# Side-chain swaps in a minibinder against a DUF732 protein

The target was a DUF732 domain-containing protein from Pseudomonadota.

Target sequence: MTFKRRVKEVMSKGLWMKRVPQRRVRASVLALAAALSLPLHAADMGDTDAQYAAVATLGESNGIALQCKYLDLVREMKQAVVAHAPKERSFGMAFDDATNRAFLAFAHENATCPTHATLAQQVGERIEGVARAFAAQ

Starting minibinder sequence: PETPREILREIYDMLTEAAEAWGYEDPDEYLREQLPEYVEAMLSDIPDEEEADRKLREFREILRELREEYLRAAA

Predicted starting complex, target first:
């Protein structure tokens, strides 16, 4: 059993045993009518692709930061996605997927951690990239 | 140096904030997916399997206590 699977097993069996009474809105039913697809917005599609690319690129740095335990940088990068991207799961998932891929790749390559200062510079540049990708809207 | 509880609280807070910002109706949905990844990262440099497993169980207990604090504050 891999350590990753052991962690998931141990946490899933002991941590989530109680449920909170839900105070979330349960009756929010908004039916969105399916709109006709208009395939003519190539510029909008290009902007969206660049947005996902910028978020994934930042997530790659986050995977390294997480592997090296630079939690201050991890927090900064996650907060940057929160601040610049729309409040949608899709951008959060893109960031987290890239983080997980880079974390595993870094571990498998047995790579040497960059210094905090070196990674912080890359992080700053990639946060600016995220900001630019969403500001173009 | 930060204690394990301080580190885990920071991680828990960060993930809860992200879950809320990204529209998860129940933060536990996001935490179930992401919290194990952070715990794995924190324990990945422990070579002794028995020590790593003891630390993992210690972290789970701390996280259970932190979750109880959050649930009480939400009540």
């Amino acid at each position: 059993m891999t350590f990753k699977r052991r962690v998931k097993e141990v946490m899933s069996k002991g941590l989530w045993m109680k449920r909170v009474p839900q105070r979330r809105v349960r009756a929010s039913v908004l039916a969105l009518a399916a709109a006709l697809s208009l395939p003519l917005h190539a510029a909008d599609m290009g902007d969206t692709d660049a947005q996902y690319a910028a978020v994934a690129t930042l997530g790659e740095s986050n995977g390294i930061a997480l592997q090296c335990k630079y939690l201050d940088l991890v927090r900064e990068m996650k907060q940057a996605v929160v601040a610049h991207a729309p409040k949608e799961r899709s951008f959060g998932m893109a960031f987290d997927d890239a983080t997980n891929r880079a974390f595993l790749a870094f571990a498998h390559e047995n790579a040497t951690c960059p210094t905090h200062a070196t990674l912080a510079q890359q992080v700053g540049e990639r946060i600016e990239g995220v900001a630019r990708a969403f500001a173009a809207q | 140096p930060e204690t394990p509880r301080e580190i885990l609280r920071e991680i828990y807070d960060m993930l809860t904030e992200a879950a809320e910002a990204w529209g998860y109706e129940d933060p536990d949905e996001y935490l179930r997916e992401q919290l194990p990844e952070y715990v794995e990262a924190m324990l990945s440099d422990i070579p002794d399997e028995e020590e790593a497993d003891r630390k993992l169980r210690e972290f789970r207990e701390i996280l259970r206590e932190l979750r109880e604090e959050y649930l009480r504050a939400a009540a």

Every structure and outcome here came from computational prediction, not from measurement in an assay.

Step 1. The binder swap p.Met42Leu was predicted to be beneficial relative to the starting design. Leucine kept the backbone hydrogen bond to target Lys69 but gave up methionine's packing against target Leu71. Elsewhere, binder Leu15 came to rest against target Lys78, which may have helped, since the local contacts did not explain the gain. This design became the baseline.

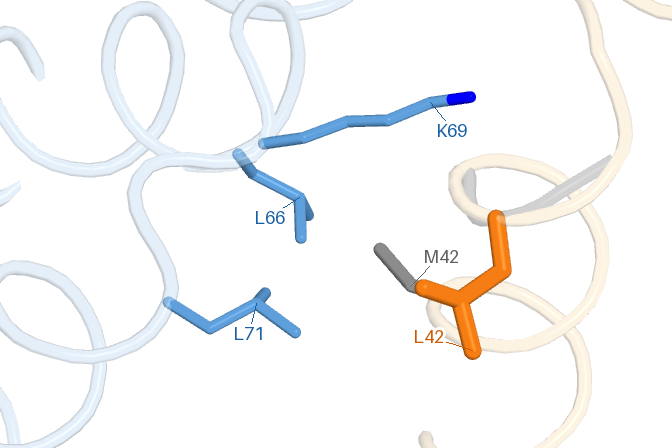
Binder p.Met42Leu, with the old side chain in gray, the new one in orange, and target Leu66, Lys69 and Leu71 in blue. These views use one predicted model apiece and draw its polar contacts as dashes; the description keeps to bonds found in a majority of the models.

Step 2. With p.Leu15Ala, predicted affinity fell sharply. Leu15, in the binder's first helix, had leaned on target Lys78, whereas alanine made no lasting contact. Lysine has a long hydrocarbon stem, which a methyl group was probably too short to reach. Among other changes, binder Glu40 lost its salt bridge to target Lys4. The baseline kept leucine.

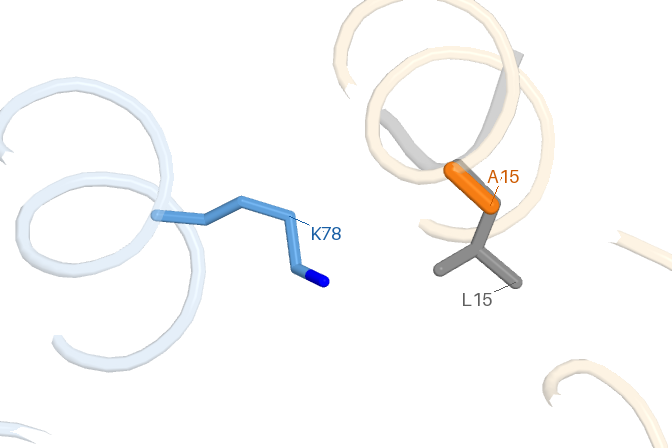
Binder p.Leu15Ala beside target Lys78.

Step 3. The swap p.Leu43Pro was predicted to be strongly deleterious. Leu43, in the binder's second helix, had rested against target Phe3. The variant could not be placed reliably on the target, so its contacts were unknown. Proline lacks the amide hydrogen used in helical hydrogen bonds and may have distorted the helix. The swap was dropped.

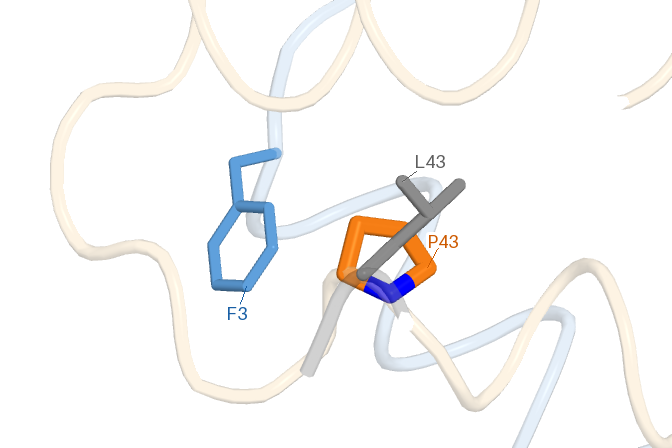
Binder p.Leu43Pro with target Phe3.

Step 4. The swap p.Glu25Ala was predicted to be neutral. In the baseline this loop glutamate had no stable target partner, and alanine only grazed target Arg89, so there was apparently little to gain or lose. A backbone hydrogen bond between binder Trp22 and target Arg89 disappeared at no evident cost. The baseline retained Glu25.

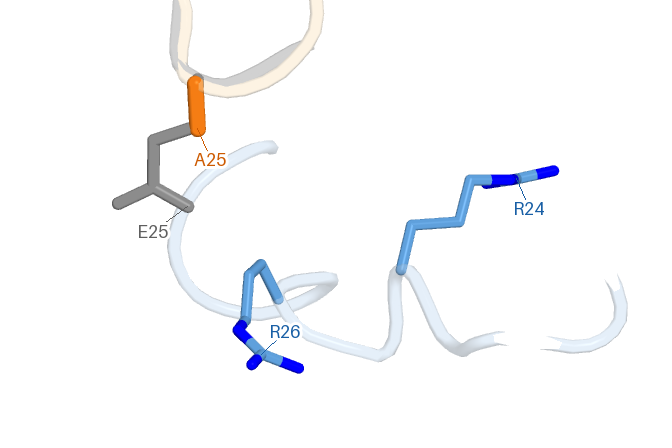
Binder p.Glu25Ala with target Arg24 and Arg26.

Step 5. The p.Glu29Asn variant was expected to be a much weaker binder. Glu29, early in the binder's second helix, had formed a salt bridge with target Arg89. Asparagine found no steady partner, probably because it is shorter and uncharged. Packing was also lost between binder Met14 and target Val74, and between binder Gln34 and target Asp96. Glutamate stayed.

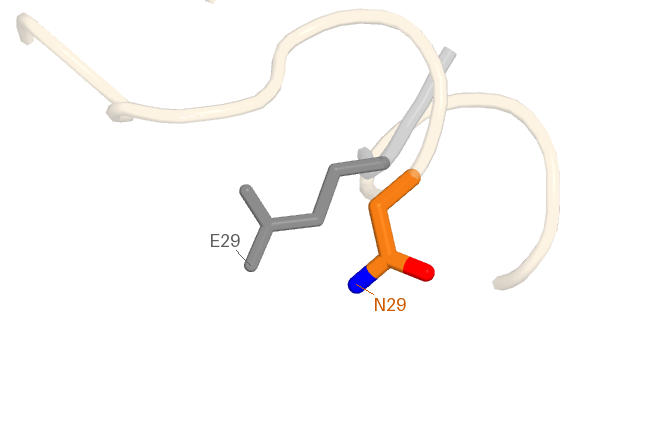
Binder p.Glu29Asn, with the old binder overlaid on the new pose and no target residue near enough to draw.

Step 6. Introducing p.Trp22Thr made predicted affinity fall steeply. From the binder's first helix, tryptophan had covered target Val81, Val82 and Gly92. Threonine preserved the backbone hydrogen bond with target Arg89 but none of that packing, suggesting that the broad ring was what suited this nonpolar patch. Binder Leu42 also lost its hydrogen bond to target Lys69. The baseline stood.

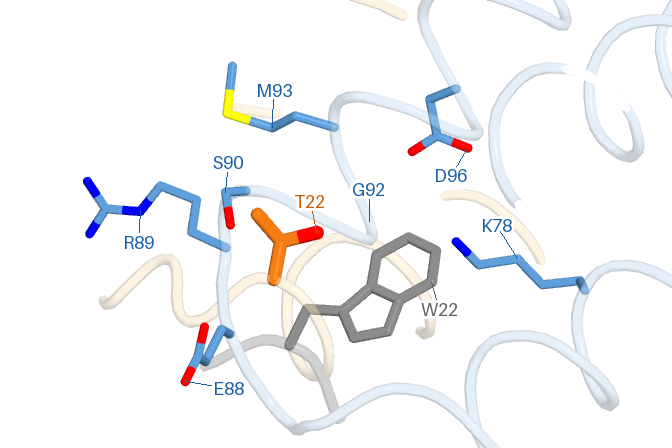
Binder p.Trp22Thr among target residues including Lys78, Arg89, Gly92 and Met93.

Step 7. The swap p.Leu56Asp was predicted to be highly deleterious. Leu56, in the binder's third helix, had nestled against target Arg6, Val7 and Val10, and aspartate held none of them. A carboxylate is costly to bury beside valines, which may explain why the binder shifted and its Asp28, Leu31 and Arg32 all left target Trp16. The swap was discarded.

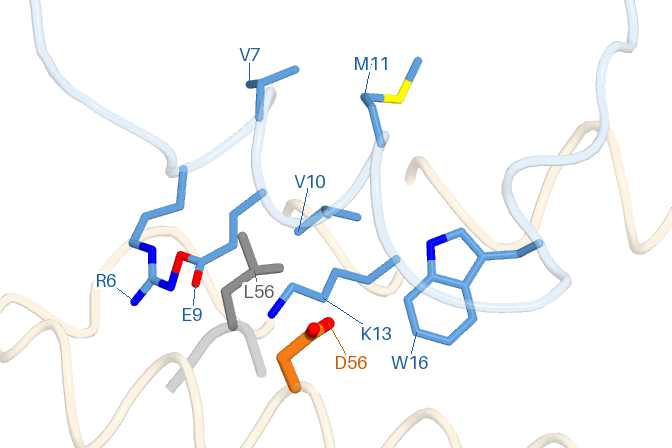
Binder p.Leu56Asp among target residues including Arg6, Val7, Val10 and Met11.

Step 8. After p.Asp28Ser, predicted affinity fell far below the baseline. Serine lay against target Trp16 from the second helix, as aspartate had, while target Met11 traded its contact with binder Leu35 for one with binder Leu63. These modest changes did not account for so large a loss. Aspartate was retained.

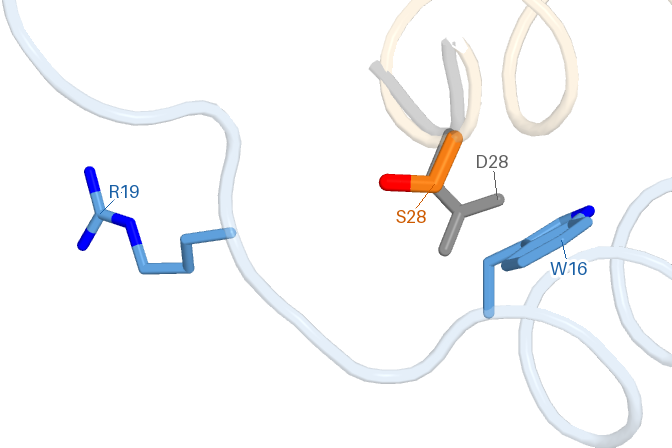
Binder p.Asp28Ser with target Trp16 and Arg19.

Step 9. The design carrying p.Leu31Ile was expected to be a far weaker binder. Leucine in the second helix had touched target Trp16, and isoleucine no longer did so consistently. Binder Asp28 also left that tryptophan, binder Leu15 left target Lys78, and binder Glu29 lost its bridge to target Arg89. Isoleucine matches leucine in size but branches nearer the backbone, so shape was the likely problem. Leucine stayed.

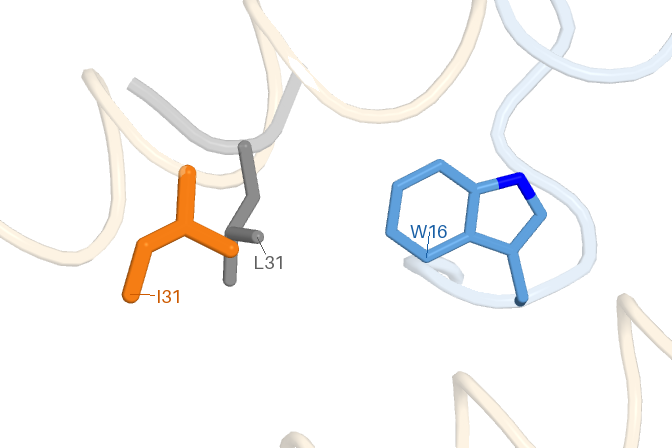
Binder p.Leu31Ile beside target Trp16.

Step 10. The swap p.Tyr24Arg was predicted to be severely deleterious. The loop tyrosine had lain against target Arg89, whereas the new arginine made no stable contact, perhaps through repulsion between like charges. The binder moved, gaining contacts with target Leu15 and Val20 but losing some with target Val74 and Lys78, along with the salt bridge from its own Glu29. The baseline was unchanged.

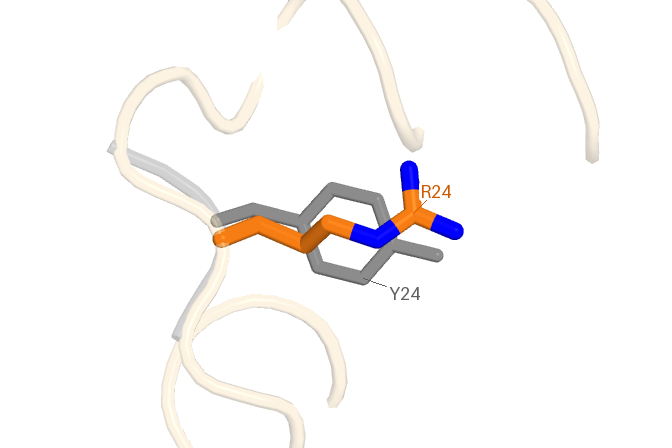
Binder p.Tyr24Arg, with the old binder superimposed on the new pose and no target residue within drawing range.

Step 11. With p.Glu37Asp, predicted affinity fell. Either acid could pair with target Lys4 from the second helix, but the variant lost the distant salt bridge between binder Glu10 and target Arg75. The shorter side chain may have kept its partner at the price of a poorer fit elsewhere. It was not carried forward.

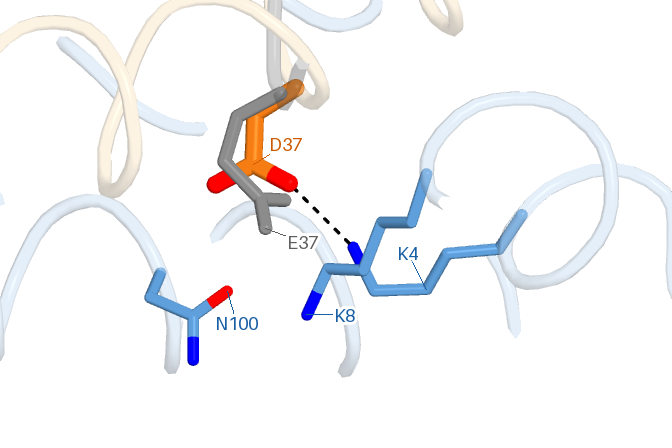
Binder p.Glu37Asp with target Lys4, Lys8 and Asn100.

Step 12. With p.Glu10Asp, predicted affinity rose. Aspartate in the first helix maintained the salt bridge to target Arg75, and binder Arg67 gained a hydrogen bond to the backbone of target Leu15. That distant bond may have contributed, as the local pairing did not distinguish the two acids. The baseline now carried p.Glu10Asp + p.Met42Leu.

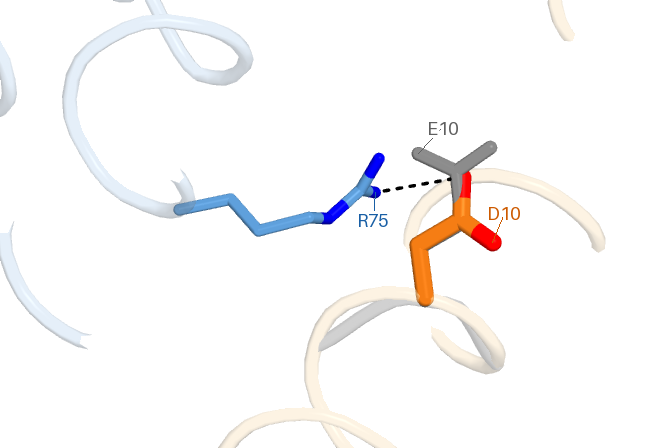
Binder p.Glu10Asp beside target Arg75.

Step 13. The p.Arg67Ala variant was expected to be a much weaker binder than the new baseline. Arginine had reached from the third helix to the backbone of target Leu15 and Met17. Alanine still touched target Trp16 but could not supply those hydrogen bonds, and binder Arg60 lost its own to the backbone of target Val10 and Lys13. The two arginines probably helped hold this mostly looped stretch. Arg67 stayed.

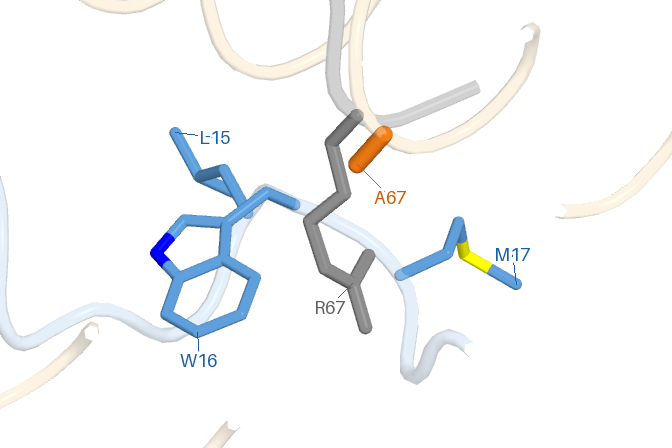
Binder p.Arg67Ala with target Leu15, Trp16 and Met17.

Step 14. The swap p.Ala21Val was predicted to be strongly deleterious. Valine kept alanine's contact with target Val82 and added target Lys87, while binder Arg67 lost its hydrogen bond to target Leu15. The contacts explained little, although valine's extra bulk and lower helix propensity may have unsettled the binder's first helix. The baseline kept alanine.

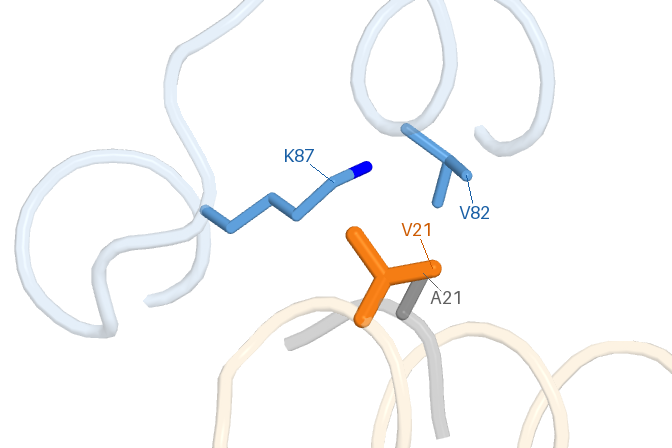
Binder p.Ala21Val with target Val82 and Lys87.

Step 15. Predicted affinity was essentially unchanged by p.Asp10Gln. Aspartate's salt bridge to target Arg75 gave way to a glancing contact from uncharged glutamine. The bridge therefore seemed dispensable, and a better ion pair was unlikely to explain aspartate's earlier advantage over glutamate. Asp10 remained in the baseline.

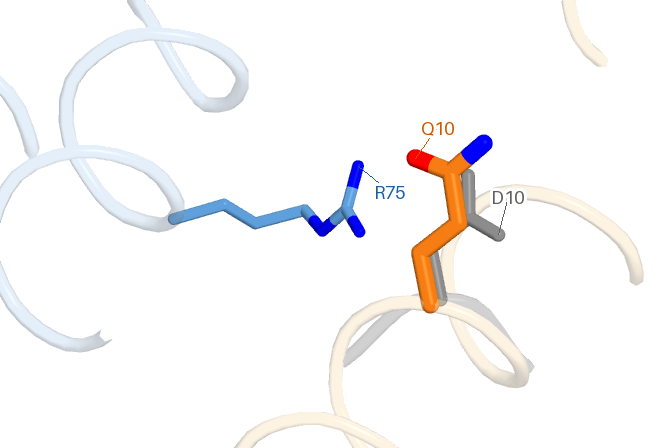
Binder p.Asp10Gln beside target Arg75.

Step 16. The design with p.Asp45Glu was expected to be a weaker binder. In the loop after the second helix, glutamate preserved the salt bridge to target Lys69 and added packing against it. The contacts gave no reason for the decline, though a longer, more flexible side chain can cost more to immobilize. The swap was set aside.

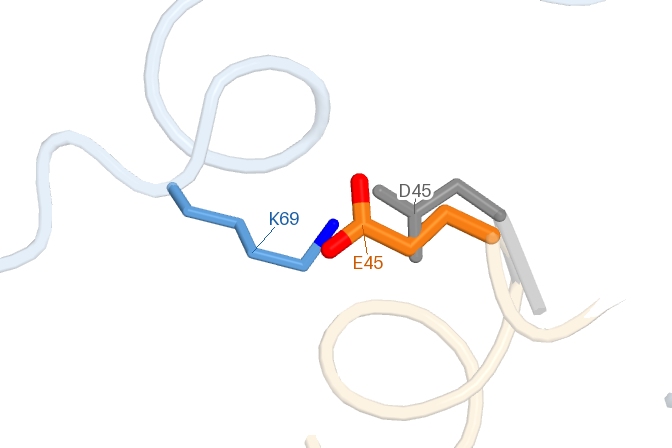
Binder p.Asp45Glu beside target Lys69.

Step 17. The swap p.Pro36Tyr brought a large fall in predicted affinity. Proline in the second helix had touched only target Met11, while tyrosine also reached target Val7 and Lys8 and hydrogen-bonded to target Trp16. More binder residues met target Met11, but binder Asp28, Glu29 and Tyr30 lost interactions with target Trp16, Arg89 and Asp96, respectively. The bulky ring may have displaced contacts worth more than those it created. Proline stayed.

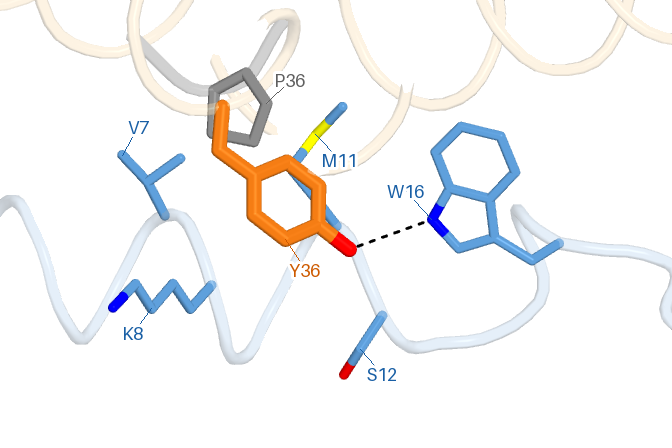
Binder p.Pro36Tyr with target Val7, Lys8, Met11, Ser12 and Trp16.

Step 18. The swap p.Met14Trp was predicted to be highly deleterious. Methionine in the first helix had fitted against target Val74, Arg75 and Lys78, and tryptophan kept only the first two. A rigid ring probably followed this surface less well than a flexible chain. The baseline retained methionine.

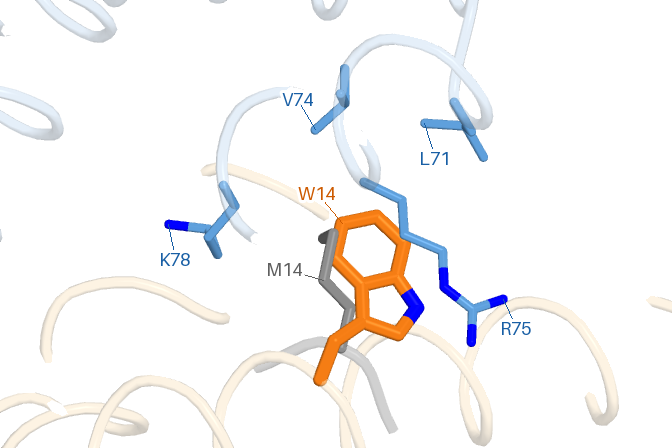
Binder p.Met14Trp with target Leu71, Val74, Arg75 and Lys78.

The best design overall was p.Glu10Asp + p.Met42Leu. Its interface was modelled with confidence, and it was expected to be a much stronger binder than the starting design.

Final sequence: PETPREILRDIYDMLTEAAEAWGYEDPDEYLREQLPEYVEALLSDIPDEEEADRKLREFREILRELREEYLRAAA

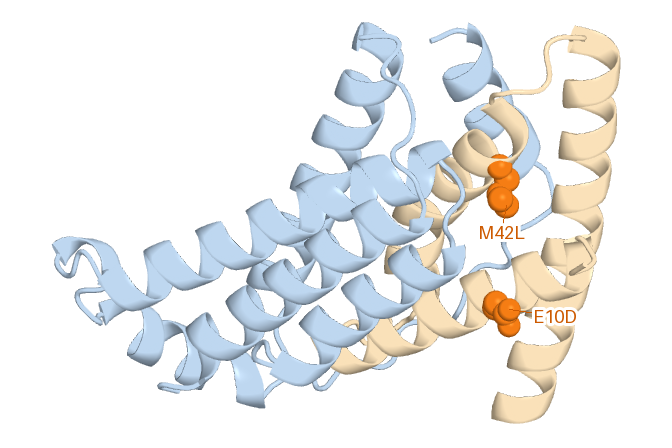
The whole final complex, with the target in pale blue, the binder in pale orange, and binder Asp10 and Leu42 as orange spheres.

For this target, the predictions favored closely fitted packing from all three binder helices. In the first, that meant flexible Met14 and aliphatic Leu15 against target Lys78, with small Ala21 and aromatic Trp22 against target Val82. In the others, it meant leucines at binder positions 31, 43 and 56, facing target Trp16, Phe3 and the Val7/Val10 patch, respectively, although position 43 was tested only with proline. Leucine was also preferred to methionine at binder position 42.

Around that packing, the predictions favored aromatic Tyr24 and acidic Glu29 on the binder beside target Arg89, and a long hydrogen-bond donor, binder Arg67, along the target's loop backbone. The acids were not interchangeable: glutamate did better at binder position 37 and aspartate at 45 and 10, though glutamine served about as well at 10. The predictions disfavored trimming the large nonpolar side chains, placing an acid at binder position 56 or a positive charge at 24, and introducing serine at 28, isoleucine at 31 or proline at 43. They also disfavored added bulk at binder positions 14, 21 and 36, even where it brought new contacts.